Biochemist: The target is a STAS domain-containing protein, with this sequence: MALQITYSAGVYEINGMLISKNGNTLKSHIEALMECSKGIVLSLNKVLEIDGEAVKSIMSLYEKARRNDKMFYIIGMKNKKVSEKFSSLNLNDILL

The starting minibinder is: MSLAEIREQRRLGRNAAFLSKIALRYLARIYREAGMTNEEIKEELKEKFDKYASQMRSRYSGIEDIVEEFKKFFEELLEEVDAN

Backbone model:
Amino acid sequence: MALQITYSAGVYEINGMLISKNGNTLKSHIEALMECSKGIVLSLNKVLEIDGEAVKSIMSLYEKARRNDKMFYIIGMKNKKVSEKFSSLNLNDILL
Amino acid sequence: MSLAEIREQRRLGRNAAFLSKIALRYLARIYREAGMTNEEIKEELKEKFDKYASQMRSRYSGIEDIVEEFKKFFEELLEEVDAN
Repeated sequence: MALQITYSAGVYEINGMLISKNGNTLKSHIEALMECSKGIVLSLNKVLEIDGEAVKSIMSLYEKARRNDKMFYIIGMKNKKVSEKFSSLNLNDILL
Repeated sequence: MSLAEIREQRRLGRNAAFLSKIALRYLARIYREAGMTNEEIKEELKEKFDKYASQMRSRYSGIEDIVEEFKKFFEELLEEVDAN
């Protein structure tokens, strides 16, 4: 399952498998978008699978955004696979 | 704090409010699509709104008017939830 990013009404929606092999590709893409924007609203609501390395890549983005005074919101609390993975890494406070 | 610093704090506060509005509208849609009731949606949105407003106040100075405008947006969003 490929990783797909769609944009609608200000939200970047991630679809498919968000795993270690494609987490760096997502990270690079979002970094470029951050440079040109006030910040990012990223939705993991439609992610089918996620692993801990992918979460770490997202958190690298979160920290980079904070260092550069960019807002970075991560939506995914209603996606059980996403919320459980973030919780297992003690990151449940990050998800919306 | 210098005038330049005050202007930057307010710019960052406006950006946070802007993105928070986008996030709240998106959340309202996905909660509805998930079959949540109006009351459940409003409860979840209020939790998120309170978190966003608290974070804005803790991070930025001189933004109370921006937070008040954000609150008015939120009140309108809740009316839209009730209208559906």

Structural biologist: Every structure and binding outcome here is computed rather than measured.

Biochemist: The first round makes the change Asn15Val in the binder's first helix. What happens?

Structural biologist: It is predicted to weaken binding. Asn15 rests against the target's Lys38, and valine keeps that contact while adding the target's Met71. Nearby, binder Leu12 trades target Asp69 for Met71, and binder Phe18 loses Lys38. Those shifts may outweigh the added nonpolar contact. The starting design remains the current lead.

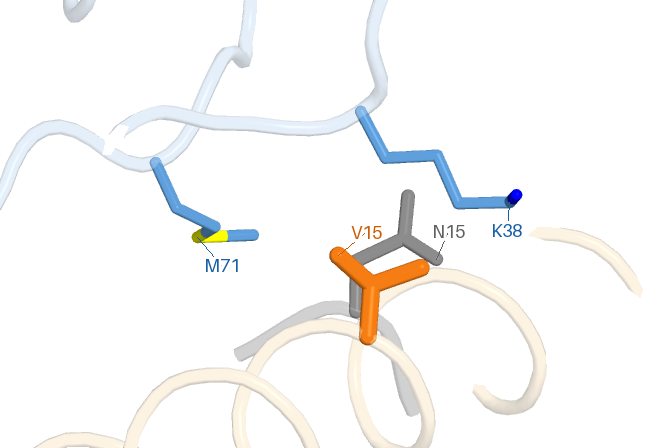
Asn15Val is shown beside target Lys38 and Met71, with the old side chain gray, the new one orange and the target's residues blue. Here and below, any dashes link polar atoms that lie close in one sampled model; the text counts only contacts that most of the models share.

Biochemist: What about Ala23Asn in the first helix with Lys48Tyr in the second?

Structural biologist: That pair ranks far lower. Originally, Ala23 just grazes target Val41, Tyr73 and Ile75, while Lys48 lies against target Leu96. The variant cannot be placed reliably on the target, so its contacts are unknown. A polar amide may suit that greasy patch poorly, or the tyrosine may not fit, but neither change can be blamed alone.

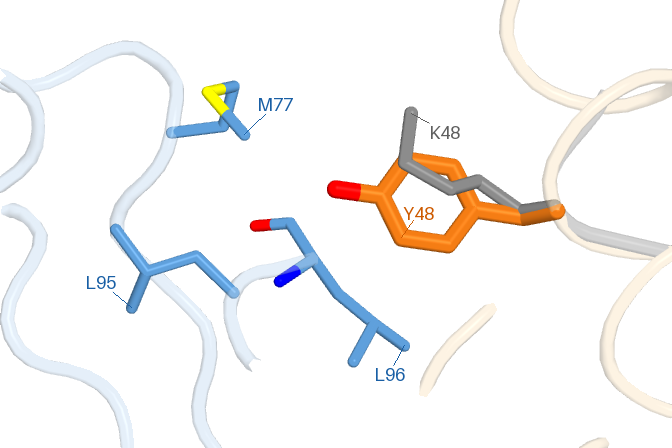
Lys48Tyr is shown near target Met77, Leu95 and Leu96, with the variant laid onto the earlier design's pose.

Biochemist: How do Tyr26Val and Arg59Leu fare together?

Structural biologist: They are expected to hurt badly. Tyr26, on the first helix, covers target Val11, Glu13, Ser43 and Ile75, hydrogen bonding to Glu13 and Ser43. Arg59, on the second, sits near the target's similarly charged Arg66. No dependable arrangement emerges for the variant. I suspect losing tyrosine's ring and hydroxyl outweighs any relief of repulsion, though the changes aren't separated.

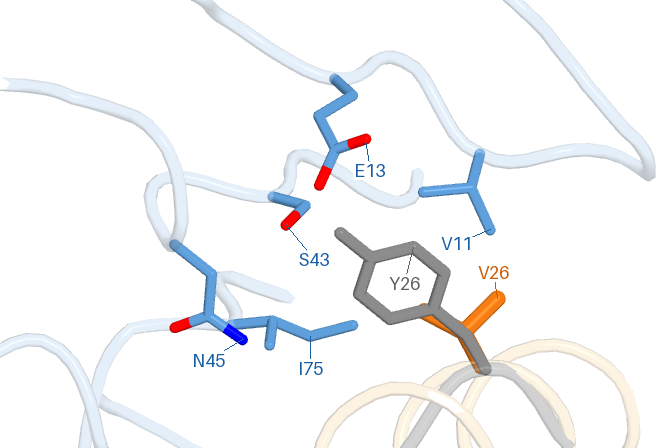
Tyr26Val is shown with target Val11, Glu13, Ser43 and Ile75.

Biochemist: What does Leu19Phe do in the first helix?

Structural biologist: It is predicted to strengthen binding. Leucine sits against target Gly39, Val41, Met71 and Tyr73. Phenylalanine keeps them all and reaches target Lys38, whose backbone now hydrogen bonds to binder Asn15. The broad ring plausibly covers this largely nonpolar strand surface better, although binder Leu12 and Phe18 lose their contacts. This becomes the current lead.

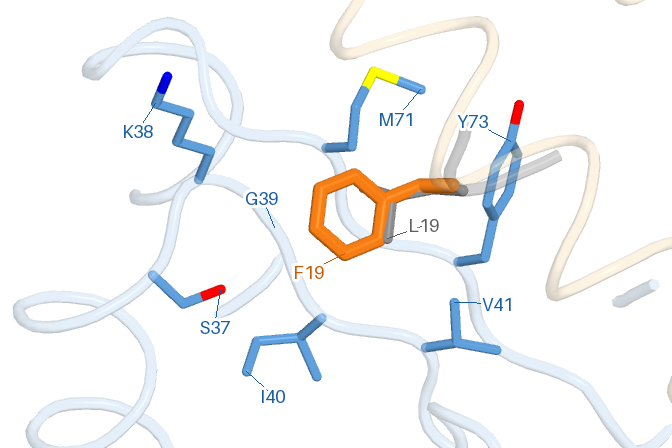
Leu19Phe is shown among target Lys38, Gly39, Val41, Met71 and Tyr73.

Biochemist: With Phe19 in place, what comes of Asn15Thr?

Structural biologist: The ranking holds about level. Threonine still touches target Lys38 but gives up the hydrogen bond to its backbone, which suggests that bond is dispensable. The current lead keeps Asn15.

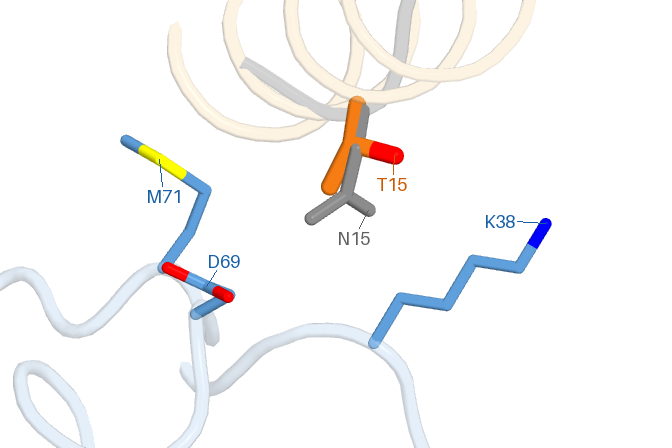
Asn15Thr is shown beside target Lys38, Asp69 and Met71.

Biochemist: And Ile30Tyr, farther along the first helix?

Structural biologist: It ranks far lower. Either side chain meets target Asn45. Elsewhere, binder Ala23 loses target Tyr73, binder Leu27 loses target Leu96, and binder Glu8 approaches the negative target Asp69. There are gains too: a salt bridge from binder Glu44 to target Lys78, and a hydrogen bond from binder Lys51 to target Asp93's backbone. The bulkier ring may shift the binder at the expense of central packing.

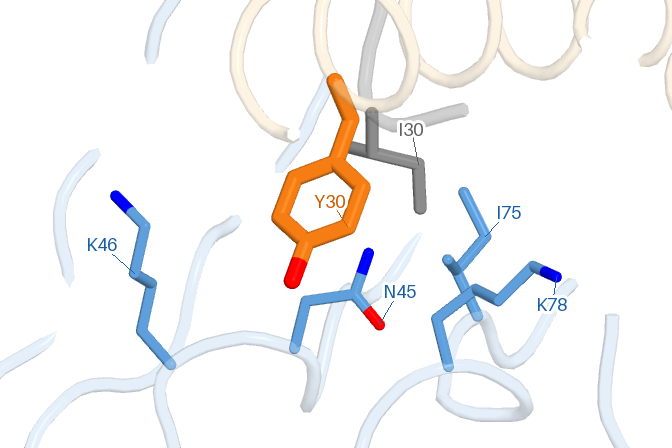
Ile30Tyr is shown with target Asn45, Lys46, Ile75 and Lys78.

Biochemist: Next comes Asn15Arg with Lys46Arg. What is the prediction?

Structural biologist: Together they are expected to hurt. Arg15 exchanges the hydrogen bond to target Lys38 for a backbone hydrogen bond and salt bridge with target Asp69, and touches target Met71. However, binder Ala16 loses Met71, and binder Phe19 loses target Tyr73. Position 46, on the second helix, makes no lasting contact either way. The new polar links may not repay the disturbed packing.

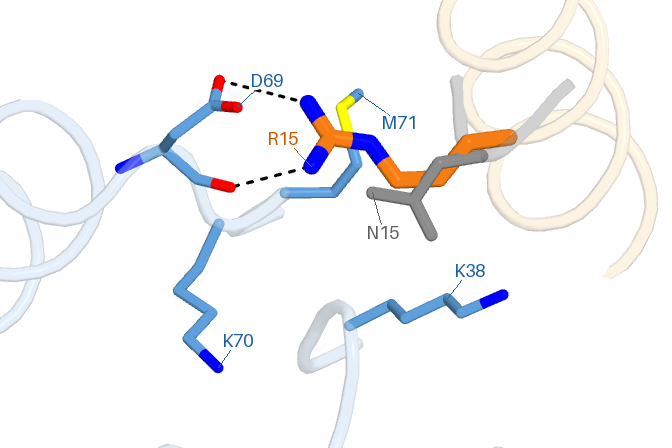
Asn15Arg is shown with target Lys38, Asp69, Lys70 and Met71.

Biochemist: How does Arg11Tyr, early in the first helix, compare?

Structural biologist: Predicted binding is essentially unchanged. Arginine holds a positive charge near target Lys38, whereas tyrosine leans against that lysine. Removing the like charge sounds useful, but apparently matters little here, and Arg11 stays.

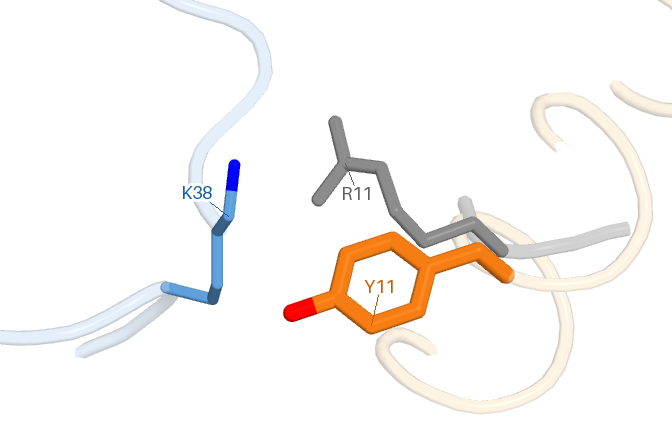
Arg11Tyr is shown next to target Lys38.

Biochemist: What about Arg11Glu combined with Ala23Leu?

Structural biologist: That ranks about the same as the current lead. Glu11 only brushes target Lys38, despite their opposite charges. Ala23 touches target Tyr73 in the current lead, and leucine extends to target Ile75 and Leu96. Meanwhile, binder Phe19 loses target Val41, and binder Leu27 and Tyr52 lose Leu96. Packing seems merely redistributed, and neither change is kept.

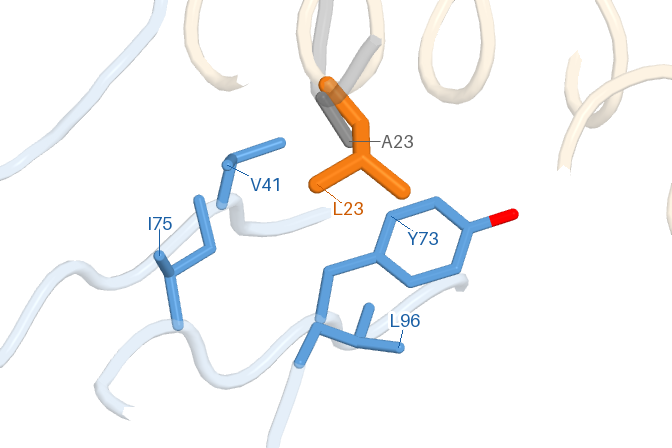
Ala23Leu is shown among target Val41, Tyr73, Ile75 and Leu96.

Biochemist: Where does Asn15Lys land?

Structural biologist: It is predicted to weaken binding greatly. Lysine contacts target Lys38 and Met71, and hydrogen bonds to the backbone of target Asp69 instead of Lys38. Binder Phe19 loses target Val41 and Tyr73, and binder Leu27 loses target Leu96. Accommodating a long, positive side chain here may loosen the neighboring hydrophobic contacts.

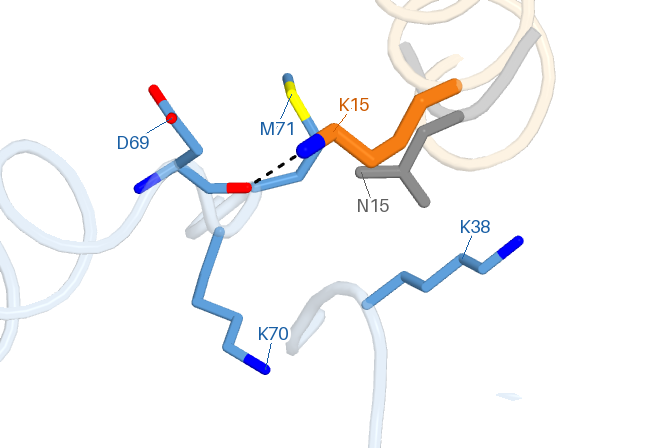
Asn15Lys is shown with target Lys38, Asp69, Lys70 and Met71.

Biochemist: And the round pairing Asn15Arg with Gln55Asp?

Structural biologist: It ranks lower. Arg15 again swaps the hydrogen bond to target Lys38 for a salt bridge and backbone hydrogen bond with target Asp69, while binder Phe19 this time loses target Val41. Neither glutamine nor aspartate at position 55, on the second helix, consistently reaches the target, though an indirect effect is possible.

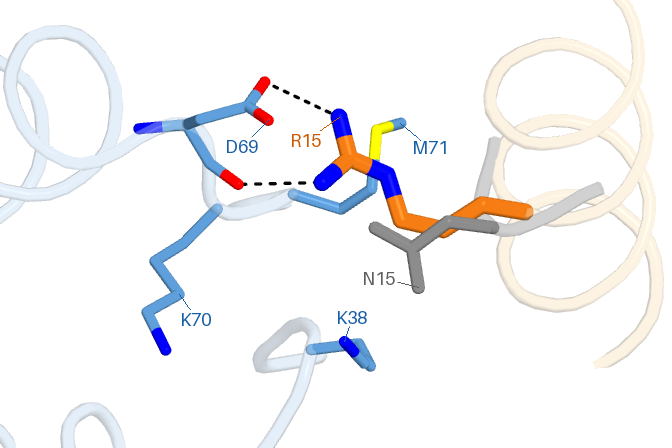
Asn15Arg is shown near target Lys38, Asp69, Lys70 and Met71.

Biochemist: What happens with Asn15Ala?

Structural biologist: It is expected to make little difference. Alanine stays against target Lys38 without asparagine's hydrogen bond. As with threonine, a compact side chain seems sufficient, but the current lead is unchanged.

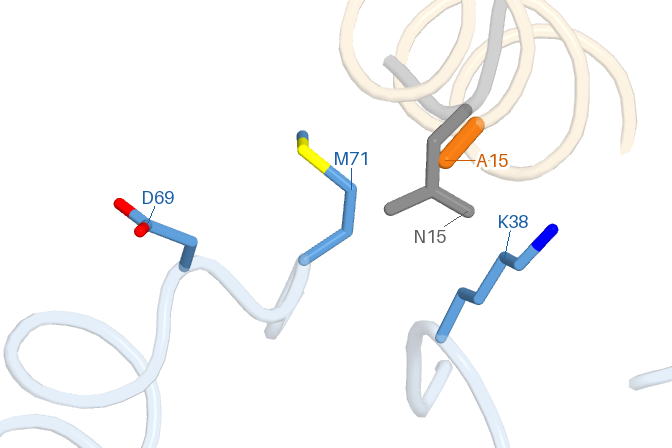
Asn15Ala is shown beside target Lys38, Asp69 and Met71.

Biochemist: And Asn15Arg by itself?

Structural biologist: Alone, it is predicted to weaken binding. Arginine touches target Lys38 and Met71, but the hydrogen bond to Lys38 disappears, no salt bridge replaces it, and binder Phe19 loses target Tyr73. So arginine needs no partner change to lower the ranking. Every arginine or lysine variant here costs Phe19 some contact, which suggests a shared cause.

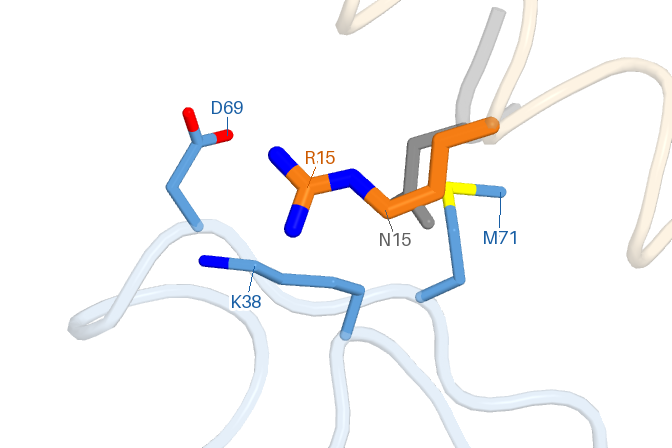
Asn15Arg is shown with target Lys38, Asp69 and Met71.

Biochemist: How does Phe19Val with Lys48Ile turn out?

Structural biologist: The pair ranks roughly level with the current lead. Val19 keeps the ring's partners except target Val41, and Ile48 only skims target Leu96, where lysine made fuller contact. Binder Asn15 loses its hydrogen bond, but binder Leu12, Phe18 and Ala23 pick up target Asp69, Lys38 and Val41, respectively. Those neighbors may compensate for the smaller side chain. Phe19 and Lys48 stay.

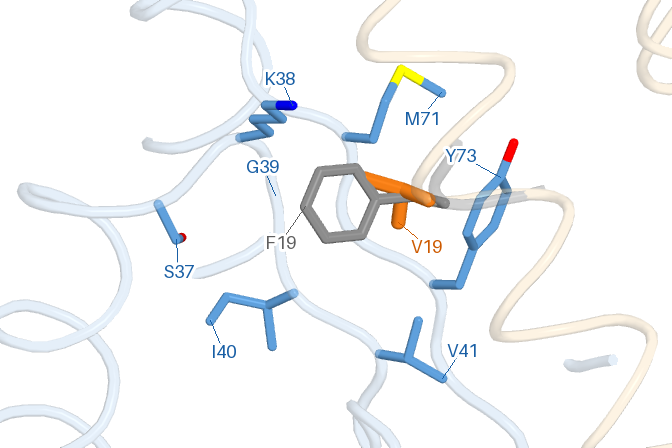
Phe19Val is shown among target Lys38, Gly39, Val41, Met71 and Tyr73.

Biochemist: What about Glu8Arg in the first helix with Tyr52Leu in the second?

Structural biologist: These are expected to help, and both enter the current lead. Glu8 has no stable target contact, whereas arginine forms a salt bridge with target Asp69. Leu52 retains tyrosine's contacts with target Tyr73 and Leu96. Binder Leu12 gains Asp69, and both it and Asn15 gain target Met71.

In exchange, binder Asn15 and Ser20 lose their hydrogen bonds to the target, and binder Ala23 slips off Tyr73. Charge pairing, a better fit for leucine, or both could explain the gain; this round cannot distinguish them.

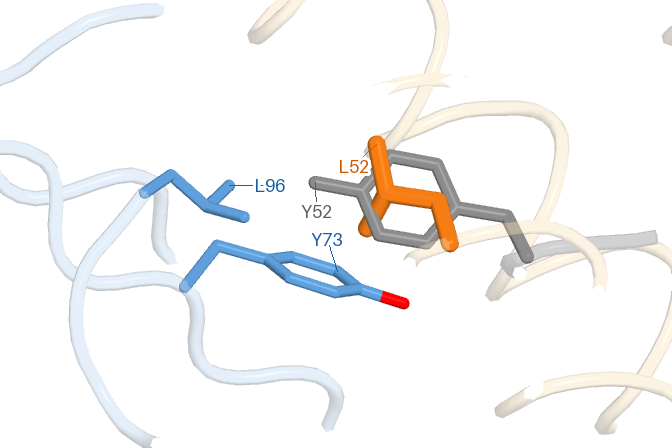
Tyr52Leu is shown against target Tyr73 and Leu96.

Biochemist: What does Arg59Glu do on that background?

Structural biologist: Predicted binding stays about the same. Arg59 hydrogen bonds to target Tyr62 and lies against target Arg66 despite their like charges. Glutamate replaces those interactions with a salt bridge to Arg66, apparently an even trade. Arg59 is retained.

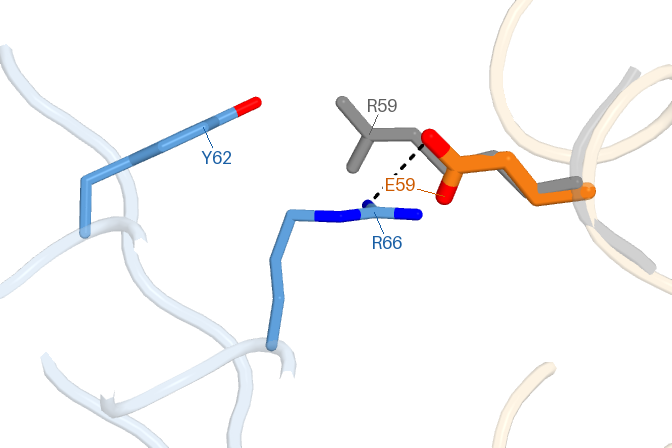
Arg59Glu is shown with target Tyr62 and Arg66.

Biochemist: And Ala23Val?

Structural biologist: It ranks about level too. Alanine only grazes target Val41, Ile75 and Leu96, while valine settles against Val41, Tyr73 and Ile75. The contacts don't explain why that fuller packing brings no gain. Ala23 stays.

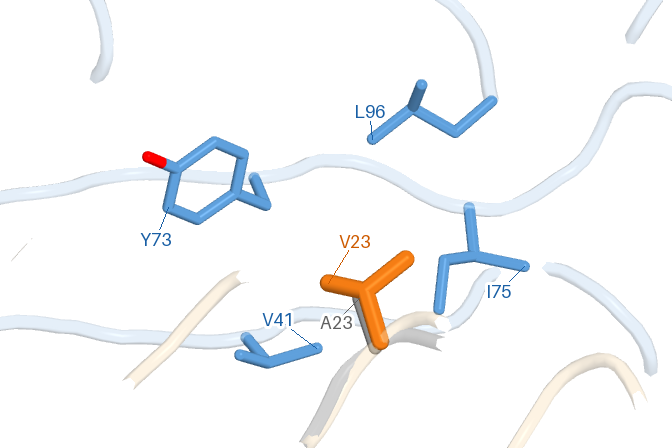
Ala23Val is shown among target Val41, Tyr73, Ile75 and Leu96.

Biochemist: Which design ranks highest overall?

Structural biologist: The one carrying Glu8Arg, Leu19Phe and Tyr52Leu. It ranks far higher than the start, and its interface is predicted with confidence. Its sequence is: MSLAEIRRQRRLGRNAAFFSKIALRYLARIYREAGMTNEEIKEELKEKFDKLASQMRSRYSGIEDIVEEFKKFFEELLEEVDAN

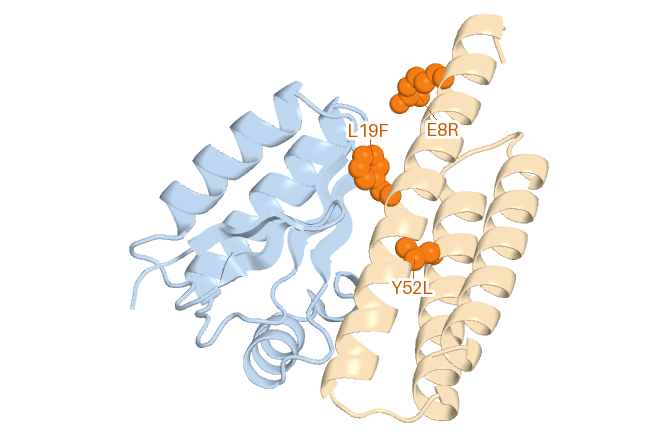
The whole final complex is shown with the target pale blue, the binder pale orange and the side chains that differ from the start as orange spheres.

Biochemist: So what does this target want from a binder?

Structural biologist: The predictions favor a helix that lays nonpolar side chains across the target's strands, around Val41, Met71, Tyr73 and Ile75. At binder position 19, phenylalanine is preferred to leucine, although valine holds level when paired with Lys48Ile. Binder Ile22 and Leu27 extend that surface, and Tyr26 combines ring packing with hydrogen bonds to target Glu13 and Ser43.

They also favor binder Arg8, facing target Asp69, together with Leu52 against target Tyr73 and Leu96. Binder Lys48 and Lys51 help hold the target's C-terminal end. There is latitude at binder positions 11 and 59, where removing a like charge brings no clear benefit, and position 23 accepts alanine or a somewhat larger nonpolar residue.

Binder position 15 does best with asparagine, threonine or alanine. Avoid arginine and lysine there, and treat valine warily, since it ranks lower in the starting design. Avoid tyrosine in place of Ile30, and the pairs Ala23Asn with Lys48Tyr and Tyr26Val with Arg59Leu. Overall, the predictions favor added polar contacts only when the hydrophobic packing at the center is largely preserved.